# A nanobody interface with UPF0102 protein P261_01676

The target is UPF0102 protein P261_01676, from Eubacteriales.

Target sequence: MDRRQLGACYEQAVAIYLSKIGYQILCMNYTCYFGEIDIIAKEGDELVFIEVKYRSSRSYGDPAEAVTKRKQQKIYLCANHYMKAHRLVDIPCRFDVVAVCKEQIRIIRNAFGGL

Starting nanobody, numbered sequentially along its chain: QVQLVESGGGLVQAGDSLRLSCAASGRNFDRYAMAWFRQAPGKEREFVAAINDRGDITYYADSVRGRFTISKDNAKNTVNLRMNSLKSEDTAIYYCAARDASRYTDFLSPSGYSYWGQGTQVTVSS

Backbone model:
Amino acid sequence: MDRRQLGACYEQAVAIYLSKIGYQILCMNYTCYFGEIDIIAKEGDELVFIEVKYRSSRSYGDPAEAVTKRKQQKIYLCANHYMKAHRLVDIPCRFDVVAVCKEQIRIIRNAFGGL
Amino acid sequence: QVQLVESGGGLVQAGDSLRLSCAASGRNFDRYAMAWFRQAPGKEREFVAAINDRGDITYYADSVRGRFTISKDNAKNTVNLRMNSLKSEDTAIYYCAARDASRYTDFLSPSGYSYWGQGTQVTVSS
């Protein structure tokens, strides 16, 4: 299984886990001209755009969970596209990062701010 | 509620630089994402640049990318637009705009912003 296939497997495992803890999964691998969002979900009344980060080791801390500024920009543009496509305006939203290390999943809620 | 006042506009020659400033009054400026829009005579108001609430992520219209720089100072409650290599096509009224960063919307459209300044004129002569 190559790295892309392994990443897809972890994204599915994350989606199952998030569903168990109360997230409603709306979309996987949402793609637009600007980029891709790994998971789009709802938690309570918030629309949540989720980036999944896989790590083979936990020896290096917070930088491994960070999403680059360029990736954040692409996520913003892609989230904007999703909102327009679904005619959603002025709704509560946030951006989460889910870090996966081996079999452990860590959710970082509100990991970065909106543009 | 936030009130926005632009300053720094004026008459300059092509190739010159200019710095626009937007002073915000009110509470919780650090919760607002900010943008600059401009409107040339006879045209619709168009997006120029945006910056997130934290001040670390920006986005630019293609027509200004590489020439303009948006920055946000949460301590001074200001947003700036440094405009380099100005062209006659940059002639417009420039507007500062704000929106609540926790409520996502179309940040490229004027309709995505709740608070607006009254504008500052920039005129670029050849």
């Amino acid at each position: 299984m190559d790295r892309r296939q392994l990443g897809a497997c972890y994204e599915q495992a994350v989606a199952i886990y998030l569903s168990k803890i109360g997230y409603q999964i709306l979309c996987m691998n949402y793609t637009c001209y600007f980029g891709e969002i790994d998971i789009i979900a709802k938690e309570g009344d918030e629309l949540v755009f989720i980036e999944v980060k896989y790590r083979s080791s936990r020896s290096y801390g917070d930088p491994a969970e960070a999403v680059t500024k360029r990736k954040q920009q692409k996520i913003y543009l892609c989230a904007n596209h999703y909102m327009k496509a679904h005619r959603l305006v002025d709704i509560p939203c946030r951006f989460d990062v889910v870090a996966v290390c081996k079999e452990q999943i860590r959710i970082i809620r509100n990991a970065f701010g909106g543009l | 509620q936030v009130q926005l006042v632009e300053s720094g506009g004026g008459l300059v020659q092509a190739g010159d630089s200019l710095r626009l400033s937007c002073a915000a009054s009110g509470r919780n400026f650090d919760r607002y994402a900010m943008a600059w829009f401009r409107q040339a005579p006879g045209k619709e108001r168009e997006f120029v640049a945006a910056i997130n609430d934290r001040g670390d992520i920006t986005y630019y219209a293609d027509s200004v990318r590489g020439r303009f720089t948006i920055s946000k100072d949460n301590a001074k409650n200001t947003v700036n637009l440094r405009m380099n290599s100005l062209k006659s096509e940059d002639t417009a009224i420039y507007y500062c705009a704000a929106r609540d960063a926790s409520r996502y919307t179309d940040f490229l459209s004027p309709s995505g912003y709740s608070y607006w300044g009254q504008g500052t004129q920039v005129t670029v002569s050849s």

All structures here are predicted, and the binding outcomes are computed from them rather than measured.

## Contacts of CDR2 and CDR3

The first candidate, carrying p.Tyr59Leu in CDR2 and p.Arg103Lys in CDR3, is predicted to bind far more strongly than the starting design. Binder Tyr59 rests against target Leu77, whereas leucine also reaches Gln73 and the terminal Leu115. Binder Arg103 forms a salt bridge and a hydrogen bond with target Asp90, but lysine only grazes that region. Elsewhere, binder Ala50, Asn52 and Asp53 gain contacts with target Leu115, Tyr76 and Gly113, respectively, suggesting that CDR2 settles more closely. Both replacements pass into the parent, the best design so far, on which the next candidate is built.

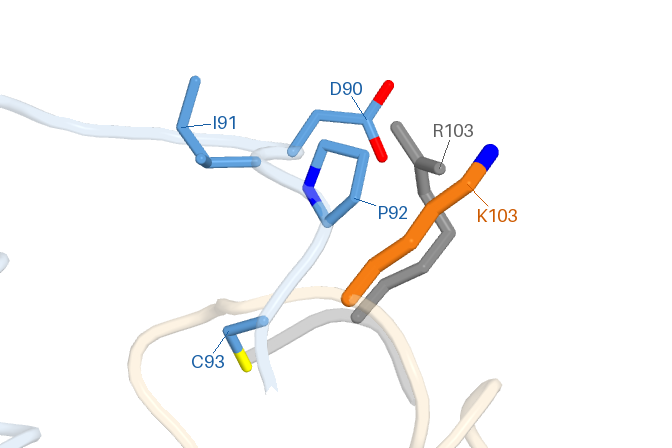
Close-up of p.Arg103Lys, with the old side chain gray, the new one orange, and target Asp90, Ile91, Pro92 and Cys93 blue. In every panel, a dashed line is a polar contact in that particular model; the description keeps to bonds found in a majority of the models.

With p.Asp53Gln in CDR2 and p.Ala101His in CDR3, the binder is predicted to fall far short of the parent. Binder Asp53 lies against target Gly113 and hydrogen-bonds to the backbone of Gly114, which binder Ala101 also touches. Neither new residue keeps a stable contact, and binder Ala33 and Ala50 lose target Leu115. Glycines allow a close approach that larger side chains may obstruct.

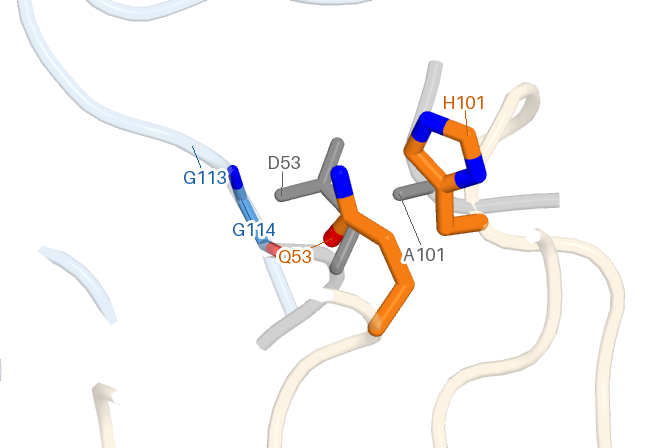
Replacements p.Asp53Gln and p.Ala101His beside target Gly113 and Gly114.

When p.Ala50Arg in CDR2 accompanies p.Phe107Trp in CDR3, the binder's hold is expected to loosen sharply. In the parent, Ala50 and Phe107 both meet target Leu115, and the phenyl ring also lies against target Tyr76, Leu77 and Asn80. The candidate cannot be placed reliably on the target, so crowding of this largely nonpolar patch is only a possible explanation.

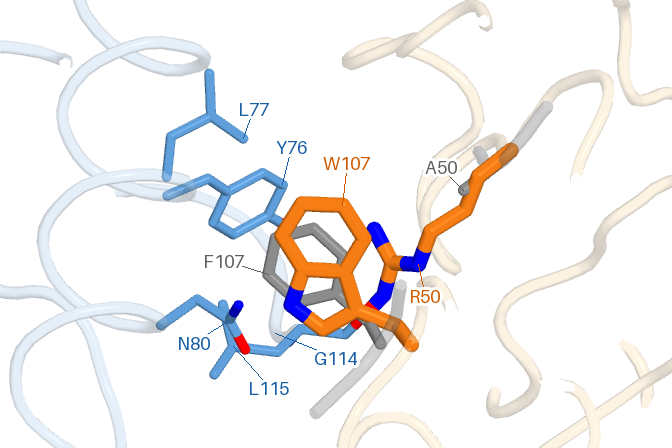
Replacements p.Phe107Trp and p.Ala50Arg with target Tyr76, Leu77, Asn80, Gly114 and Leu115.

## The surroundings of target Leu115

The p.Leu59Tyr candidate is predicted to bind far less strongly than the parent. Binder Leu59 spans target Gln73, Leu77 and Leu115, but restoring tyrosine leaves no dependable model of the complex. Because binder Lys103 remains, this reversal isolates the value of the leucine, which probably fits between the target's leucines better than a long, polar-tipped ring does.

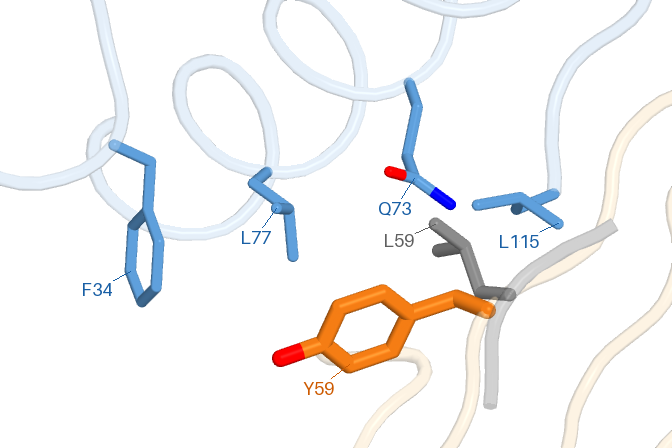
Replacement p.Leu59Tyr with target Phe34, Gln73, Leu77 and Leu115.

Carrying p.Ala50Phe and the CDR3 replacement p.Leu108Phe, the binder greatly underperforms the parent in the prediction. Binder Phe50 adds target Tyr76 to alanine's contact with Leu115, and binder Phe108 leans on target Leu77, which leucine only brushes. However, binder Ala33 and Asn52 lose target Leu115, and binder Asp53 loses its backbone pairing with target Gly114. The rings appear to make their contacts by displacing others.

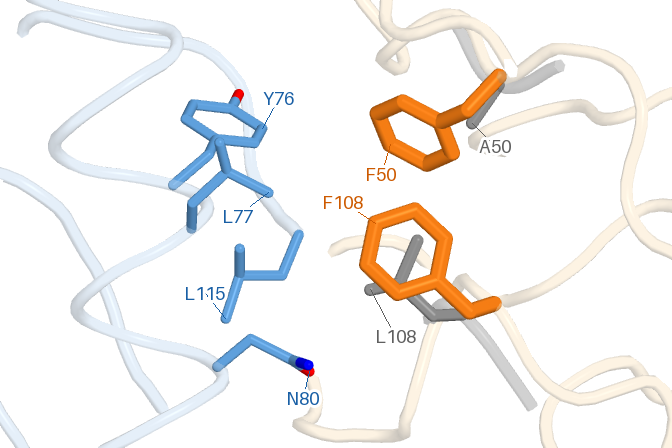
Replacements p.Ala50Phe and p.Leu108Phe with target Tyr76, Leu77, Asn80 and Leu115.

With p.Asp53Ala alone, the modelled grip on the target slackens greatly. Alanine lacks the carboxylate with which binder Asp53 hydrogen-bonds to the backbone of target Gly114, and no trustworthy bound arrangement emerges. Since a smaller side chain also fares poorly here, aspartate's particular shape and polarity seem to matter.

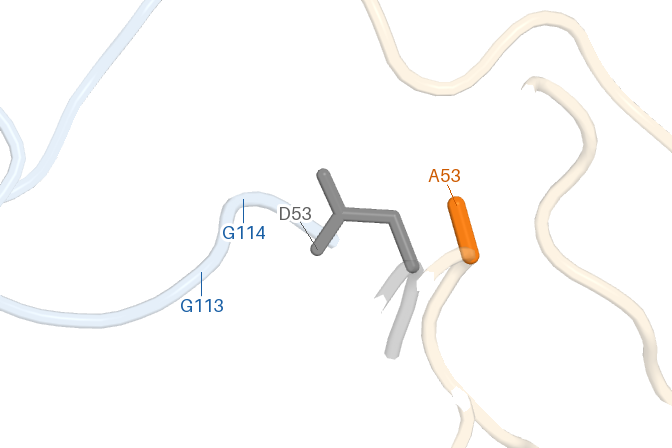
Replacement p.Asp53Ala beside target Gly113 and Gly114.

For p.Arg99Tyr in CDR3, computed binding is much weaker than the parent's. Tyrosine, like arginine, hydrogen-bonds to the backbone of target Leu115, and it adds close contact with that residue. Yet binder Ala50 loses target Leu115, while binder Tyr104 and Phe107 lose hydrogen bonds to target Asn80. The rigid ring may shift CDR3, and arginine's positive charge may better suit the end of the target chain. The first candidate remains the parent.

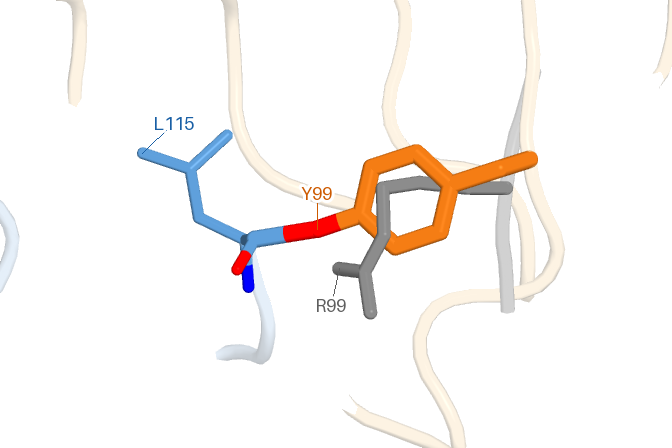
Replacement p.Arg99Tyr beside target Leu115.

## The target's helical face and Asp90 loop

With p.Ile57Phe in CDR2 and p.Lys103Arg in place, the binder is predicted to outperform the parent. Phenylalanine keeps isoleucine's contacts with target Lys69, Gln72 and Tyr76 and extends to Gln73 and Leu115, its broad ring plausibly covering the helix more fully. Where lysine skims the target, binder Arg103 recovers the salt bridge to target Asp90 and the hydrogen bond to its backbone. The backbone of binder Asp56 gains a bond to target Lys69, although binder Thr58 loses its bond to target Gln73 and binder Leu59 leaves target Leu77. Neither replacement can be credited alone, and both are carried forward.

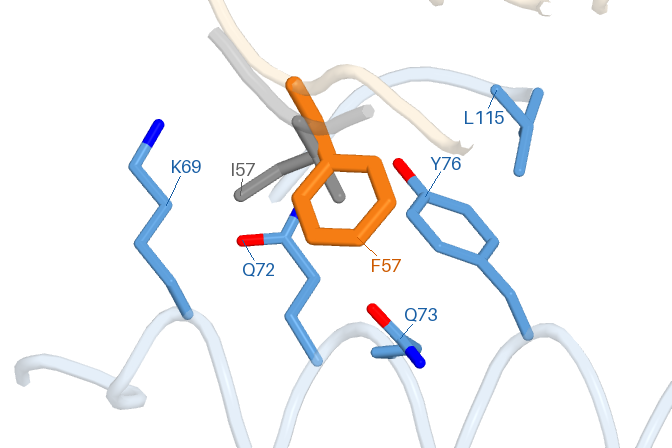
Replacement p.Ile57Phe with target Lys69, Gln72, Gln73, Tyr76 and Leu115.

Given p.Asp56Tyr in CDR2 together with p.Arg103Phe, the binder's hold is expected to weaken greatly. Binder position 56 exchanges its backbone bond to target Lys69 for a hydrogen bond and close contact with Gln72. Binder Phe103 still lies against target Asp90 and Pro92 but cannot supply arginine's salt bridge or side-chain hydrogen bond. Removing the acid's charged partner is a plausible cost, though the replacements are not separated.

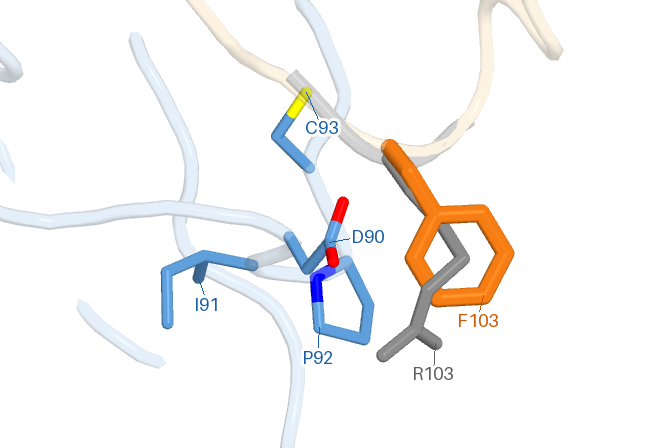
Replacement p.Arg103Phe with target Asp90, Ile91, Pro92 and Cys93.

## The region around target Met83

The candidate bearing p.Tyr104Leu in CDR3 is predicted to bind more strongly than the parent. Tyrosine contacts target Met83, Cys93 and Phe95, whereas leucine nestles among Phe49, Met83, Ile91 and Cys93, with the backbone bonds to target Asp90 and Ile91 preserved. Binder Arg103 now also touches target Ile91, and binder Asp106 reaches target Met83. A compact, branched hydrocarbon seems to suit this hydrophobic pocket, and the candidate becomes the parent.

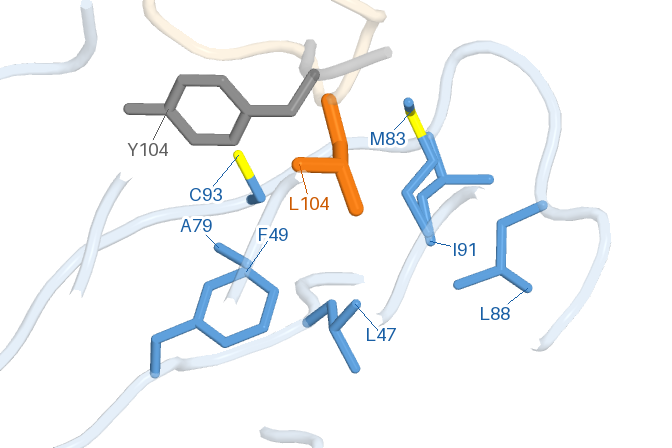
Replacement p.Tyr104Leu with target Leu47, Phe49, Ala79, Met83, Leu88, Ile91 and Cys93.

With p.Leu59Met and the CDR3 replacement p.Asp106Arg, the binder is modelled as far inferior to the parent. Methionine keeps leucine's contacts and adds target Leu77. Binder Asp106 hydrogen-bonds to target Asn80 and forms a salt bridge with Lys84, but arginine retains only the contact with target Met83. Reversing the charge beside a target lysine is the likelier cause, although methionine may contribute.

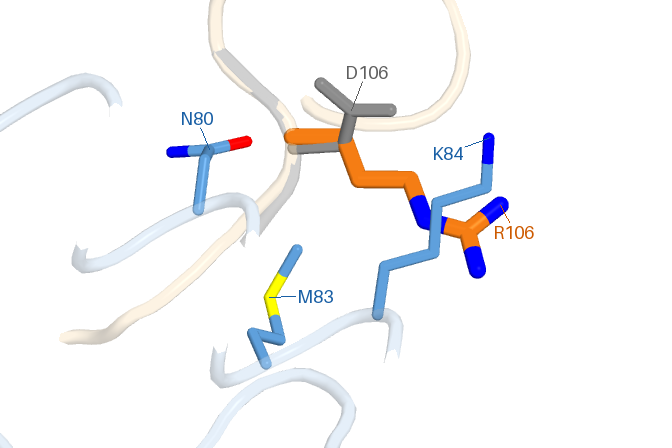
Replacement p.Asp106Arg with target Asn80, Met83 and Lys84.

When p.Arg99Lys and p.Leu104Arg are present, the predicted hold loosens greatly. Binder Lys99 preserves the hydrogen bond to the backbone of target Leu115. Binder Arg104 also bonds there, but gives up leucine's nonpolar contacts with target Phe49 and Ile91 and its backbone pairing with Asp90. Binder Ala50 and Leu59 both lose target Leu115. Placing a charge in hydrophobic surroundings probably costs more than the added bond returns, though its effect is not isolated.

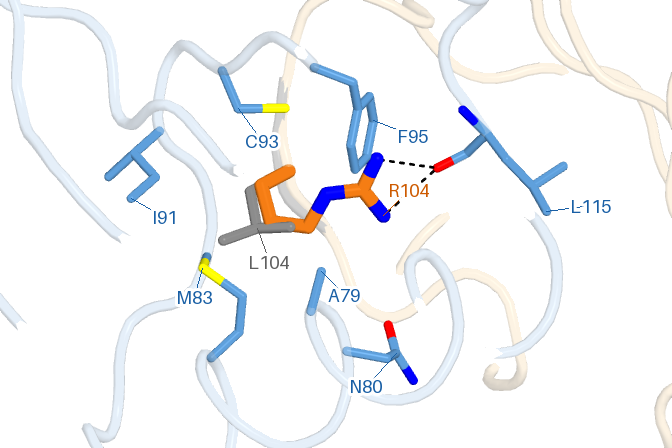
Replacement p.Leu104Arg with target Ala79, Asn80, Met83, Ile91, Cys93, Phe95 and Leu115.

## Across the target's helix and loops

For p.Asp53Ser with p.Phe107Ile, predicted binding is much weaker than the parent's. The parent's Asp53 meets target Gly113 and Gly114, while its Phe107 links target Tyr76, Leu77 and Asn80 with Leu115. Isoleucine might not span that surface, and serine may substitute poorly for aspartate, but the modelled complex is too uncertain for contacts to settle the matter.

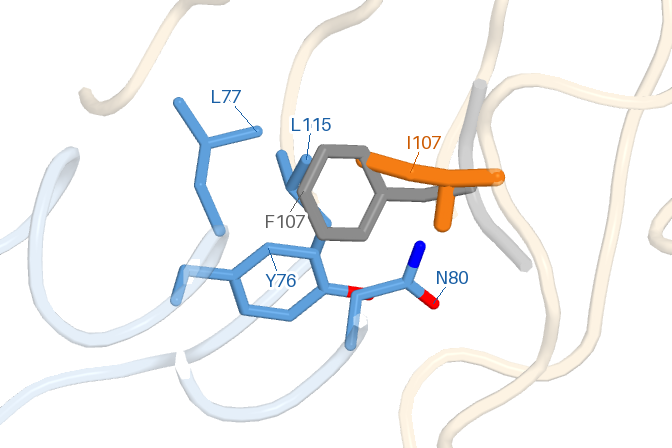
Replacement p.Phe107Ile with target Tyr76, Leu77, Asn80 and Leu115.

With p.Leu104Met and p.Thr105Ile in CDR3, the binder is predicted to underperform the parent. Methionine keeps the backbone bonds but trades leucine's nonpolar contact with target Ile91 for one with Ala79. Binder Ile105 touches target Asp90 as threonine does, and binder Asp106 loses target Met83. These modest changes do not clearly explain the decline; methionine's flexibility or a nonpolar group beside an acid could contribute.

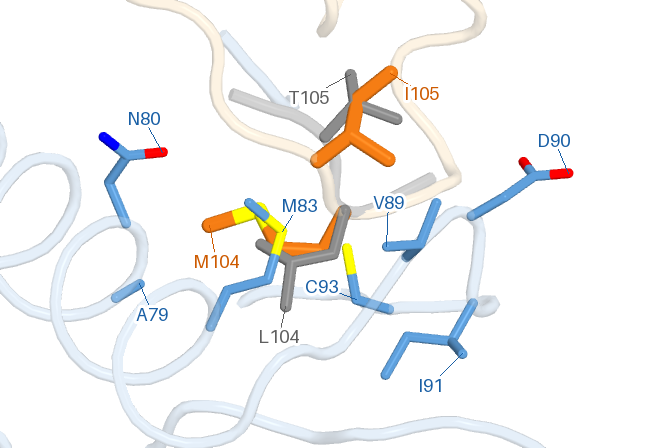
Replacements p.Leu104Met and p.Thr105Ile with target Ala79, Asn80, Met83, Val89, Asp90, Ile91 and Cys93.

Once p.Arg54Leu and p.Leu59Ile are introduced into CDR2, the binder's grip is expected to loosen. Binder Arg54 hydrogen-bonds to the backbone of target Asn110 and Ala111 and lies along Phe112 and Gly113; leucine, lacking side-chain donors, keeps only the glycine contact. Binder Ile59 retains target Gln73 but touches Leu77 instead of Leu115, which binder Ala50 also loses. Either replacement may weaken attachment to the target's tail, and neither is kept.

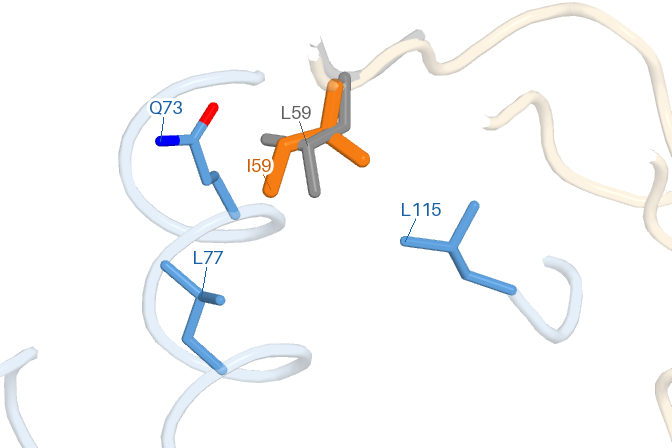
Replacement p.Leu59Ile with target Gln73, Leu77 and Leu115.

## The interface as a whole

The best design overall carries p.Ile57Phe, p.Tyr59Leu and p.Tyr104Leu, with its original Arg103 restored, and is predicted to bind far more strongly than the starting nanobody.

Final sequence: QVQLVESGGGLVQAGDSLRLSCAASGRNFDRYAMAWFRQAPGKEREFVAAINDRGDFTLYADSVRGRFTISKDNAKNTVNLRMNSLKSEDTAIYYCAARDASRLTDFLSPSGYSYWGQGTQVTVSS

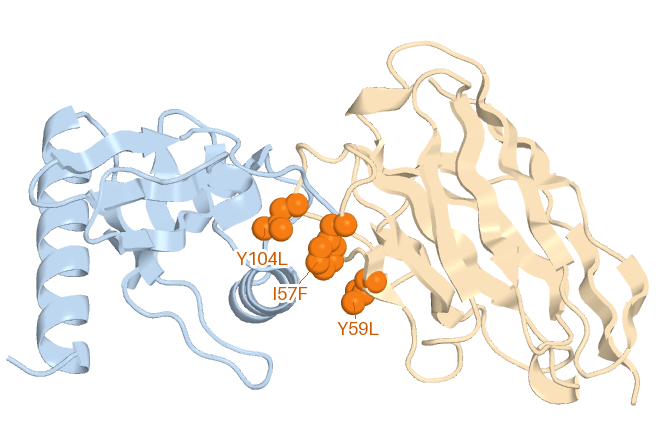
The final complex, with the target pale blue, the binder pale orange, and side chains that differ from the start as orange spheres.

The predictions favor a binder that surrounds target Leu115 and covers the neighboring helix with closely fitted nonpolar groups: a small Ala50, a leucine at 59, and phenyl rings at 57 and 107. In the pocket lined by target Phe49, Met83, Ile91 and Cys93, they favor leucine at binder position 104. Support is most direct for the two leucines, since each is compared with tyrosine in a single replacement.

Around these groups, the predictions favor keeping the polar partners. Binder Asp53, Arg54 and Arg99 engage the backbone of the target's tail, binder Arg103 pairs with target Asp90, and binder Asp106 pairs with target Asn80 and Lys84. Backbone bonds from binder Ser102 and Leu104 align CDR3 with the target's Asp90 to Cys93 segment.

The predictions disfavor loss of the binder's Asp53 and tyrosine at 59 or 99. On the less direct evidence of paired replacements, they also disfavor bulk at binder position 50, a positive charge at 104 and charge reversal at 106. A larger side chain that gains a local contact while dislodging its neighbors is, in these models, a poor trade.